A helix-borne tryptophan, with its broad aromatic face, is the most distinctive residue of this site on the RiboL-PSP-HEPN domain-containing protein from Lentisphaerota. The surrounding surface is largely helical and mixes charged side chains with small nonpolar ones. The binder is a 119-residue nanobody. All structures and binding effects here are computed rather than measured, and they may be mistaken.

Target sequence: MISLRRTYKFARNRINQLRASAPPDEAFVLTMFFVEKIIRRTLLQLMIRSGMTLADAVVAMKKLKGIWAVKNAWHKYDPANRDLEAVIGKAHWDVIADSATKRNDLVHGSGNEGQRVYSQVLTPLIASLDQIRQTFTGEYKYAGWRGMKDAAGNPL

Starting nanobody: QVQLQESGGGLVQSGGSLRLSCAASRNVTLRYETGWYRQAPGNQRELVASILSVGLPLYVDSVKGRFTISRDIAENTVYLQMNSLNPEDTAVYYCKGPVQLRGSLERYWGKGTQVTVSS

In silico complex, binder last:
Amino acid sequence: MISLRRTYKFARNRINQLRASAPPDEAFVLTMFFVEKIIRRTLLQLMIRSGMTLADAVVAMKKLKGIWAVKNAWHKYDPANRDLEAVIGKAHWDVIADSATKRNDLVHGSGNEGQRVYSQVLTPLIASLDQIRQTFTGEYKYAGWRGMKDAAGNPL
Amino acid sequence: QVQLQESGGGLVQSGGSLRLSCAASRNVTLRYETGWYRQAPGNQRELVASILSVGLPLYVDSVKGRFTISRDIAENTVYLQMNSLNPEDTAVYYCKGPVQLRGSLERYWGKGTQVTVSS
């Protein structure tokens, strides 16, 4: 699990190391973990900015089971009431949604897709990780990594 | 309910071709990854080919160069063109498509279509 002290650069370096030296499904799972983590942490920050206490925001996040629930809730907390797909774009949302399903299949043992398949899907997933960081930084001045702030603007 | 219908299976001689179709009902979108899987007797169901939401086709090594997956959004259908078939391709072929639920896509499987390749 990535701590609040981890940076995007550290996470990308870790992905690059696994891509070079480990079975592709391991790098894929790690990349999908980072994607989900930064999306969820960004929504948590948006909840706090909307006036929720940290405690209430954490409770609300626990009710959002999986990436589709997070996507569908996004408009409630986005300053312009956009859903997540509208913010990050259809192509990147589609990559993330496909990847979440494939990660779930892998974890639950629902199919044998072979390592080559994971190598091929990893490339667009990494591109989406990179793009959502840029997009969240531009839109919210926070991209899900360290530096989350409370309602008063103090570090959490 | 089951909302994917496979067709196009049958008996064919080695070296022959078949084209499988997976037609989805109107309430199932083929926007997300849709794939073909197969199961020979005594084996686990395995991926054959899939087509990602962005149109990228994926193939397992045993079929690459012989099989082609494609999607027709207007017909709400995914196809698997199977060329240069050999007896080891004999299996029941299943279409797998997604239905969106809260926080994960639920898998819908078709009932399958038999492909038999004779020597």

Numbering is sequential along each chain and follows no antibody scheme. Each trial makes one substitution in the incumbent, the best binder so far, and is judged against it.

In trial 1, with the starting design as the baseline, p.Tyr32Lys sharply lowers predicted affinity. The binder's CDR1 tyrosine rests against target Trp68, Asp94 and Ala97 and hydrogen-bonds to Trp93. With lysine, no reliable pose emerges, suggesting that a flexible, charged chain cannot replace the ring.

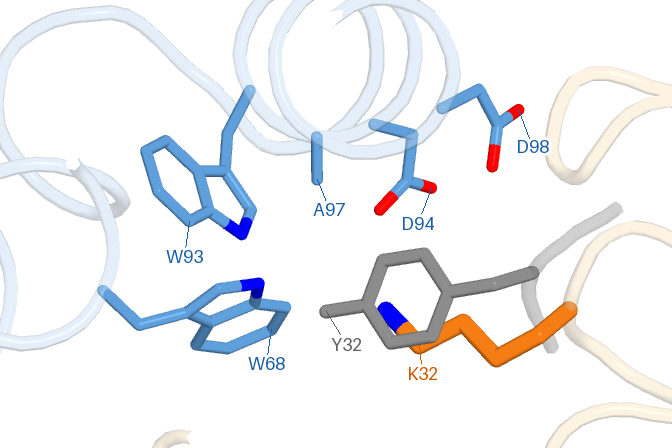
Binder p.Tyr32Lys near target Trp68, Trp93, Asp94 and Ala97, with the old side chain gray, the new one orange and target residues blue. Here and below, any dashes link polar atoms that lie close in one sampled model; a bond that most other predictions lack is treated as absent in the text.

Trial 2 logs p.Val54Ile, and predicted affinity improves. The CDR2 valine only grazes target Ala91 and Val95, whereas isoleucine packs against Val95 and Pro124. The extra carbon probably lets it reach this nonpolar patch. The variant becomes the incumbent.

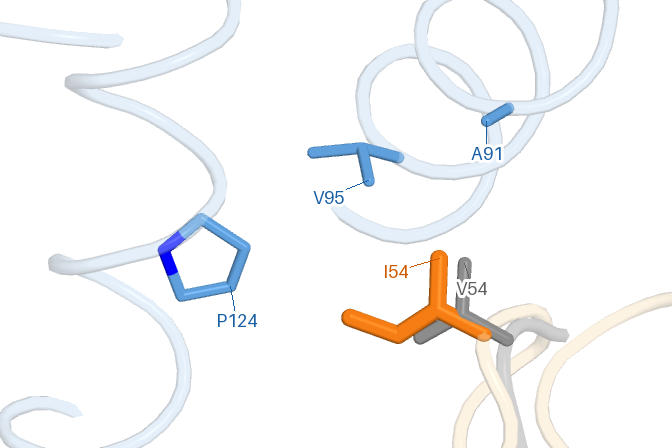
Binder p.Val54Ile with target Ala91, Val95 and Pro124.

In trial 3, the modelled effect of p.Arg31Ala on binding is severely detrimental. This CDR1 arginine forms salt bridges with target Glu85 and Asp94 while lying against the like-charged Lys90. Alanine offers neither charge nor reach, and the complex can no longer be placed with confidence.

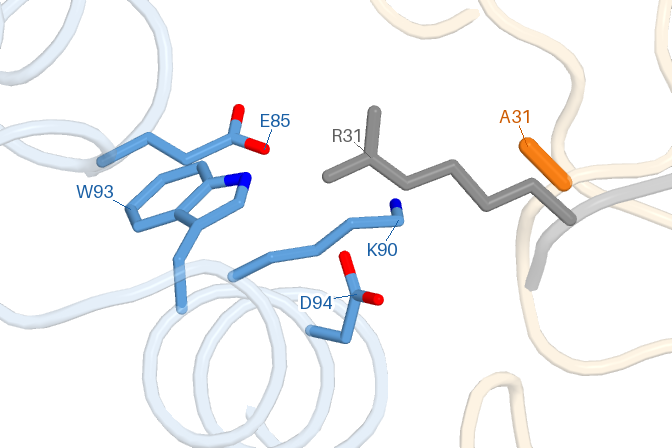
Binder p.Arg31Ala with target Glu85, Lys90 and Asp94.

As a result of p.Tyr32Glu in trial 4, expected affinity decreases steeply. The binding mode is again uncertain. Glutamate gives up the ring that meets target Trp68 and Ala97, and would plausibly put a negative charge beside Asp94.

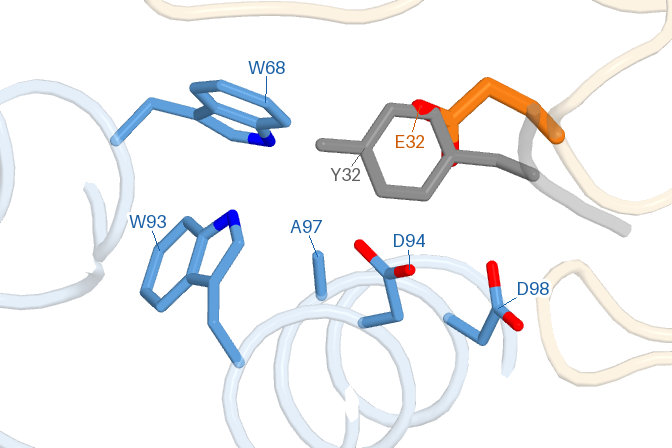
Binder p.Tyr32Glu with target Trp68, Trp93, Asp94 and Ala97.

The p.Glu33Tyr variant of trial 5 is predicted to be a far weaker binder than the incumbent. In CDR1, Glu33 makes a salt bridge with target Lys102 and a backbone hydrogen bond to Asp98, despite the nearby negative charges of Asp98 and Glu113. Tyrosine yields no dependable pose, perhaps through lost charge, added bulk or both.

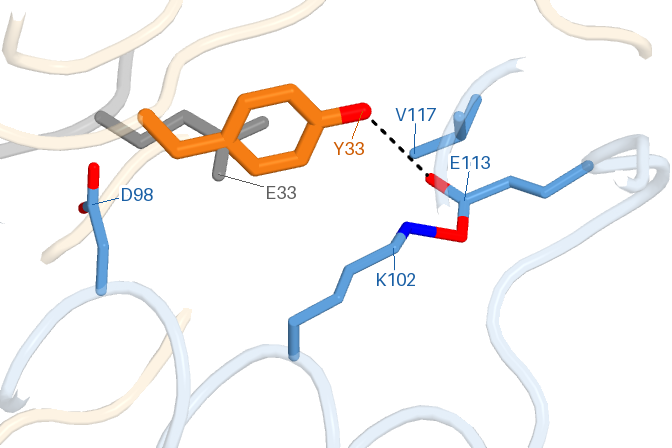
Binder p.Glu33Tyr with target Asp98, Lys102 and Glu113.

Relative to the incumbent, p.Arg31Lys lowers computed affinity in trial 6. Lysine keeps the positive charge near target Lys90 but loses the salt bridges to Glu85 and Asp94. Elsewhere, binder Leu47 gains contact with target Val117, and binder Ile54 leaves target Pro124. Charge alone appears insufficient without arginine's longer, forked tip.

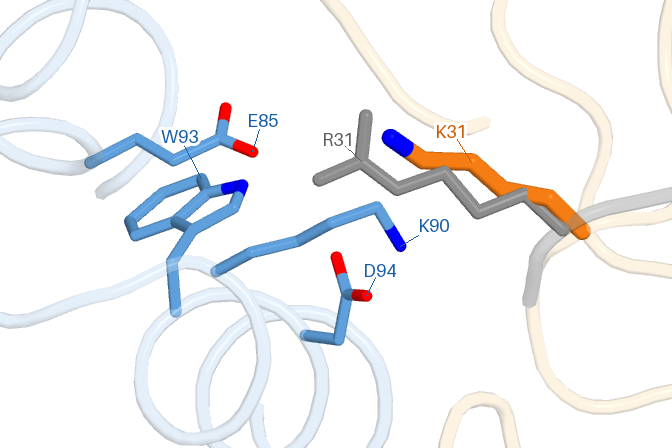
Binder p.Arg31Lys with target Glu85, Lys90 and Asp94.

Trial 7 records p.Leu105Phe, with a worsening of predicted affinity. The CDR3 leucine sits against target Trp68. Phenylalanine keeps that contact and also reaches Thr101, so the contacts do not explain the decline.

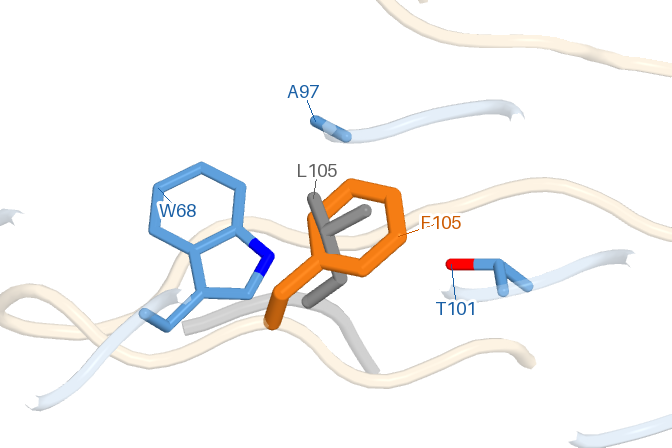
Binder p.Leu105Phe with target Trp68, Ala97 and Thr101.

In trial 8, the computed effect of p.Leu58Gln is strongly unfavorable. The CDR2 leucine packs against target Gln120. Glutamine hydrogen-bonds to it instead and touches Val117, while binder Leu56 comes to rest on Gln120. However, binder Ser53 loses its hydrogen bond to the target's Asp94 backbone, Ile54 leaves target Val95, and Lys96 loses its salt bridge to target Asp105. The local gains seem to cost the wider fit.

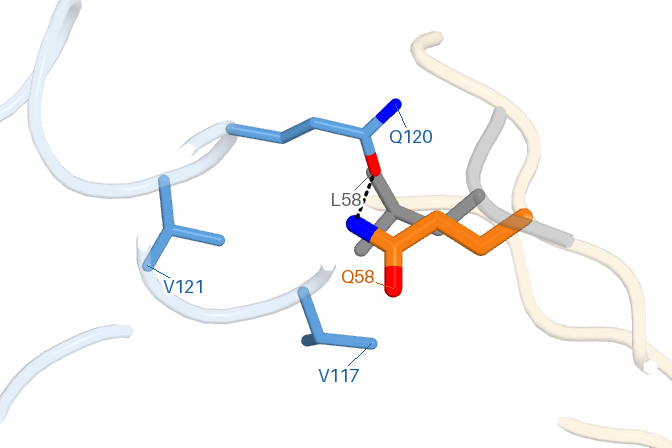
Binder p.Leu58Gln with target Val117, Gln120 and Val121.

With p.Tyr32His in trial 9, predicted affinity falls sharply. Histidine is aromatic, yet no convincing pose results. Its smaller, more polar ring probably cannot reproduce tyrosine's packing on target Trp68 together with the hydrogen bond to Trp93.

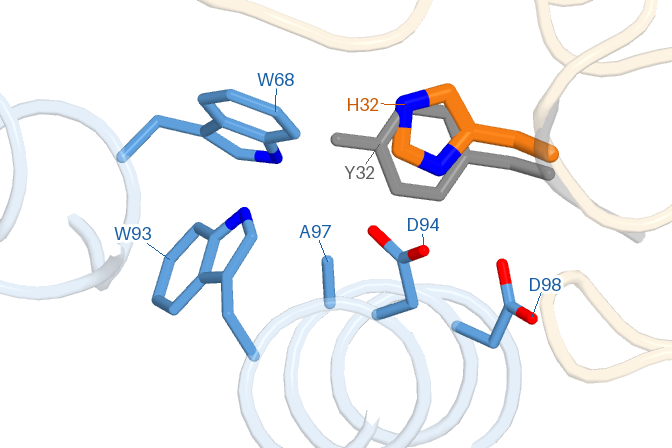
Binder p.Tyr32His with target Trp68, Trp93, Asp94 and Ala97.

The p.Ser53Arg variant of trial 10 is expected to bind much more weakly than the incumbent. This CDR2 serine lies against target Asp94 and hydrogen-bonds to its backbone, and it engages Asp98 through both backbone and side chain. Arginine might suit these acids in charge, but the pose becomes unresolved, likely for lack of room.

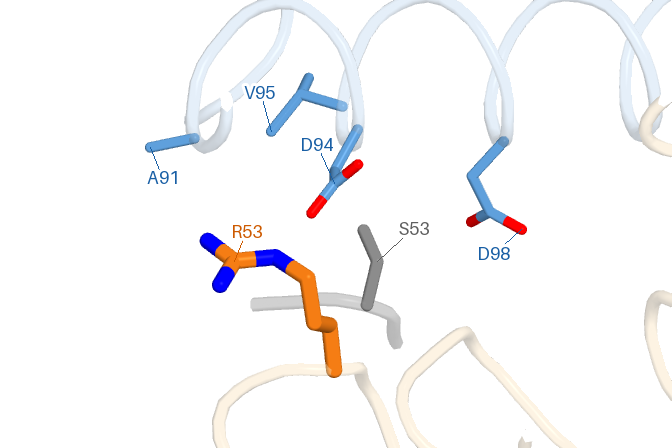
Binder p.Ser53Arg with target Asp94, Val95 and Asp98.

In trial 11, p.Leu105Met keeps predicted affinity near baseline. Methionine contacts target Trp68 as leucine does, which suggests that either nonaromatic, hydrophobic chain serves. The incumbent retains leucine.

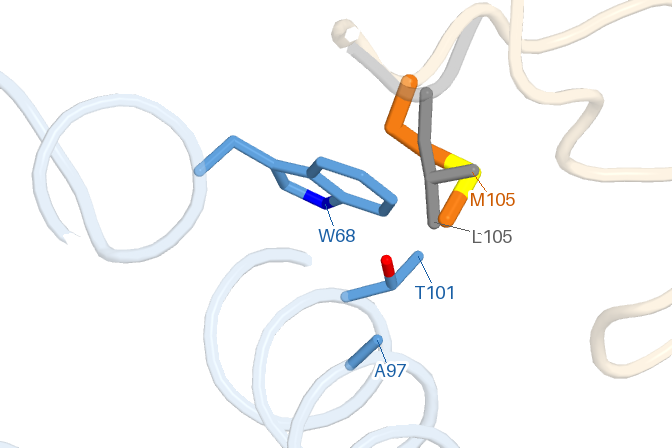
Binder p.Leu105Met with target Trp68, Ala97 and Thr101.

Trial 12 logs p.Gly103Ser, and modelled affinity is essentially maintained. The CDR3 glycine's backbone hydrogen bond to target Asn72 gives way to glancing contact with Trp68 and Asn72. That bond appears dispensable, and the incumbent is unchanged.

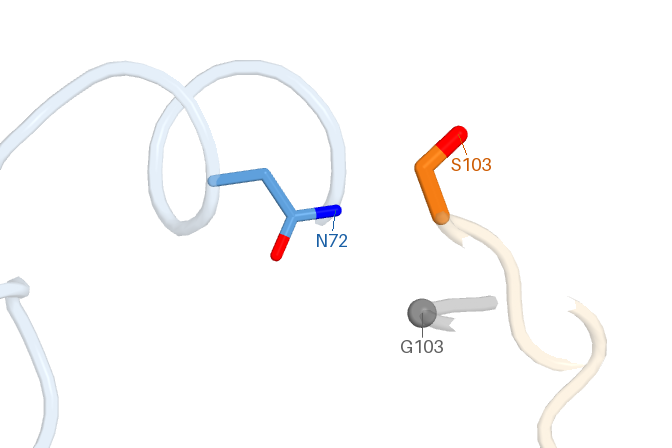
Binder p.Gly103Ser with target Asn72.

The predicted effect of p.Arg107Glu in trial 13 is highly detrimental. The CDR3 arginine forms a salt bridge with target Asp105, whereas glutamate holds no lasting contact with the target. Reversing the charge presumably turns attraction into repulsion.

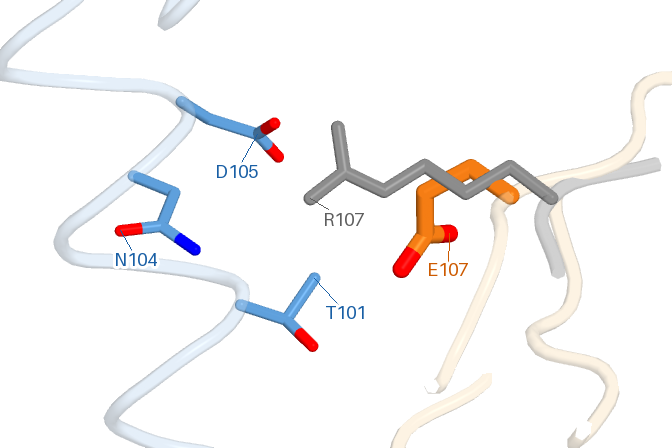
Binder p.Arg107Glu with target Thr101, Asn104 and Asp105.

As a result of p.Arg31Gln in trial 14, computed affinity decreases. Glutamine merely brushes target Lys90, and the salt bridges to Glu85 and Asp94 disappear. Relief from the like charge of Lys90 apparently does not make up for their loss.

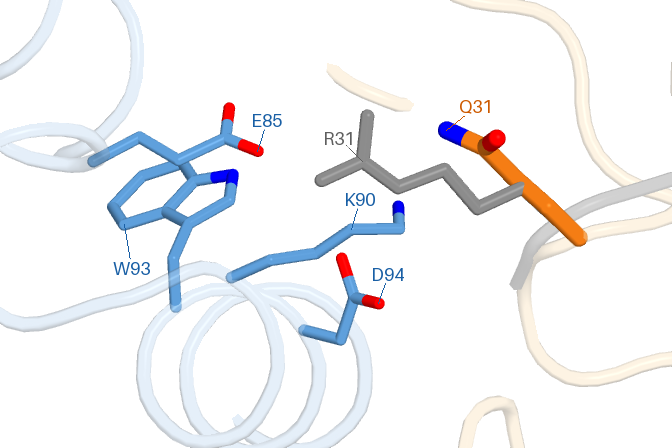
Binder p.Arg31Gln with target Glu85, Lys90 and Asp94.

The p.Gly103Asp variant of trial 15 is a stronger predicted binder than the incumbent. In place of glycine's backbone bond, aspartate hydrogen-bonds to target Asn72 through its side chain and packs against Ala69. Binder Arg102 also gains a backbone hydrogen bond to Asn72, and binder Arg107 a salt bridge to target Glu113. Aspartate may seat CDR3 in a way that serine does not, and it is carried forward alongside Ile54.

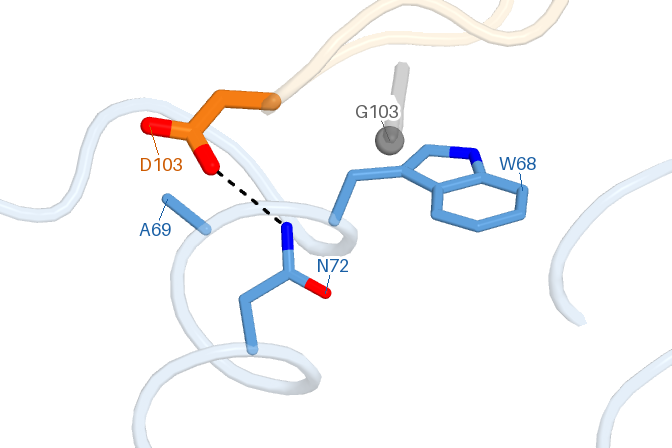
Binder p.Gly103Asp with target Trp68, Ala69 and Asn72, the old binder overlaid on the new pose.

Against this new baseline, p.Glu33Gln greatly lowers expected affinity in trial 16. Glutamine nearly matches glutamate in shape but cannot form the salt bridge to target Lys102, and no trustworthy pose is found. Taken with the tyrosine variant, this points to a need for negative charge, even beside target Asp98 and Glu113.

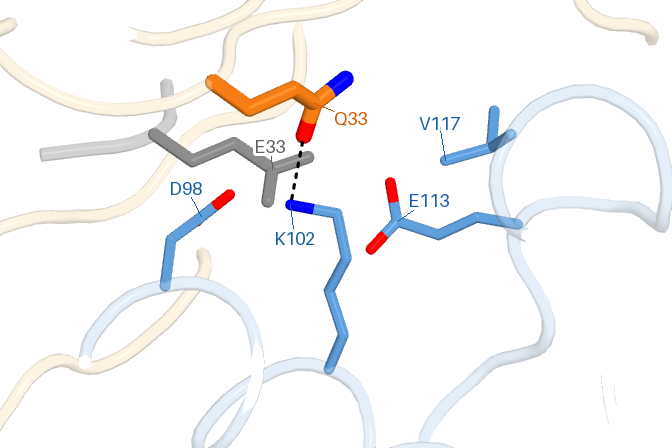
Binder p.Glu33Gln with target Asp98, Lys102 and Glu113.

Trial 17 records p.Arg31Ser, and predicted affinity worsens. Arginine's salt bridges to target Glu85 and Asp94 vanish, as does its packing on Lys90 and Asp94, and serine makes no persistent contact. Like the other replacements here, it seems unable to span the acids, though the contacts leave unclear why alanine fares worse still.

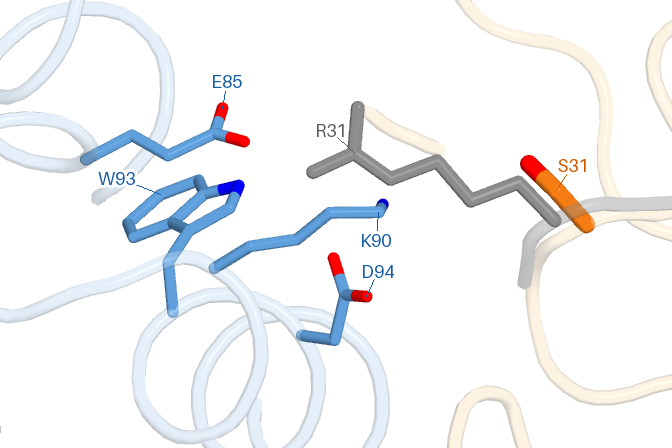
Binder p.Arg31Ser with target Glu85, Lys90 and Asp94.

In trial 18, the modelled effect of p.Ser53Ala is favorable. Alanine keeps the packing on target Asp94 and the backbone hydrogen bond to Asp98, but gives up the hydroxyl's bonds to those residues. The contacts do not account for the gain; one possibility is that burying the hydroxyl costs more than its bonds return. The substitution is retained.

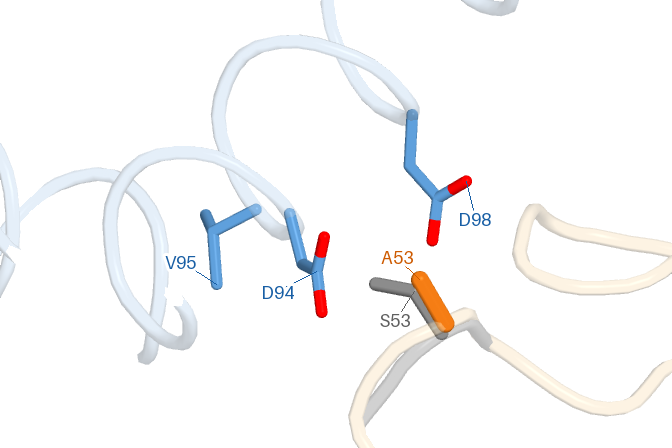
Binder p.Ser53Ala with target Asp94, Val95 and Asp98.

The best design overall combines p.Val54Ile, p.Gly103Asp and p.Ser53Ala. It is predicted to bind far better than the starting nanobody, with a confidently modelled interface.

Final nanobody: QVQLQESGGGLVQSGGSLRLSCAASRNVTLRYETGWYRQAPGNQRELVASILAIGLPLYVDSVKGRFTISRDIAENTVYLQMNSLNPEDTAVYYCKGPVQLRDSLERYWGKGTQVTVSS

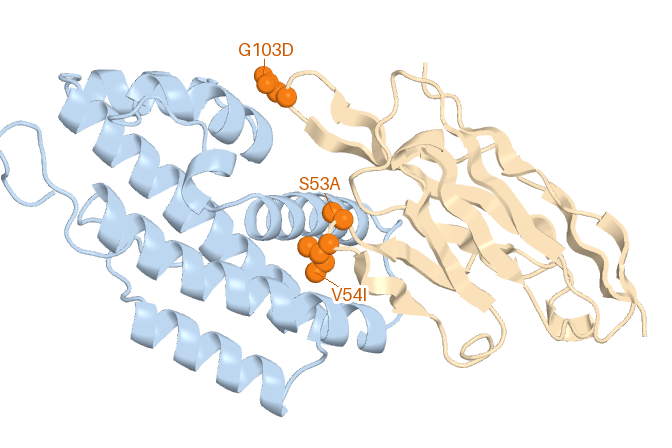
The whole final complex, with the target pale blue, the binder pale orange and side chains that differ from the start as orange spheres.

For this target, the predictions favor an interface anchored by CDR1: arginine at binder position 31 for target Glu85 and Asp94, tyrosine at 32 for Trp68 and Trp93, and glutamate at 33 for Lys102. In CDR2, they favor a small alanine at 53 against target Asp94, isoleucine at 54 for Val95 and Pro124, and leucine at 58 against Gln120. In CDR3, they favor aspartate at 103 for target Asn72 and Ala69, leucine or methionine at 105 against Trp68, and arginine at 107 for Asp105 and Glu113.

The predictions argue against replacing binder residues 31 to 33, even with similar side chains, and against arginine at 53, glutamine at 58, phenylalanine at 105 or charge reversal at 107. The modelled gains come from small side-chain changes that leave the existing salt bridges and aromatic packing intact.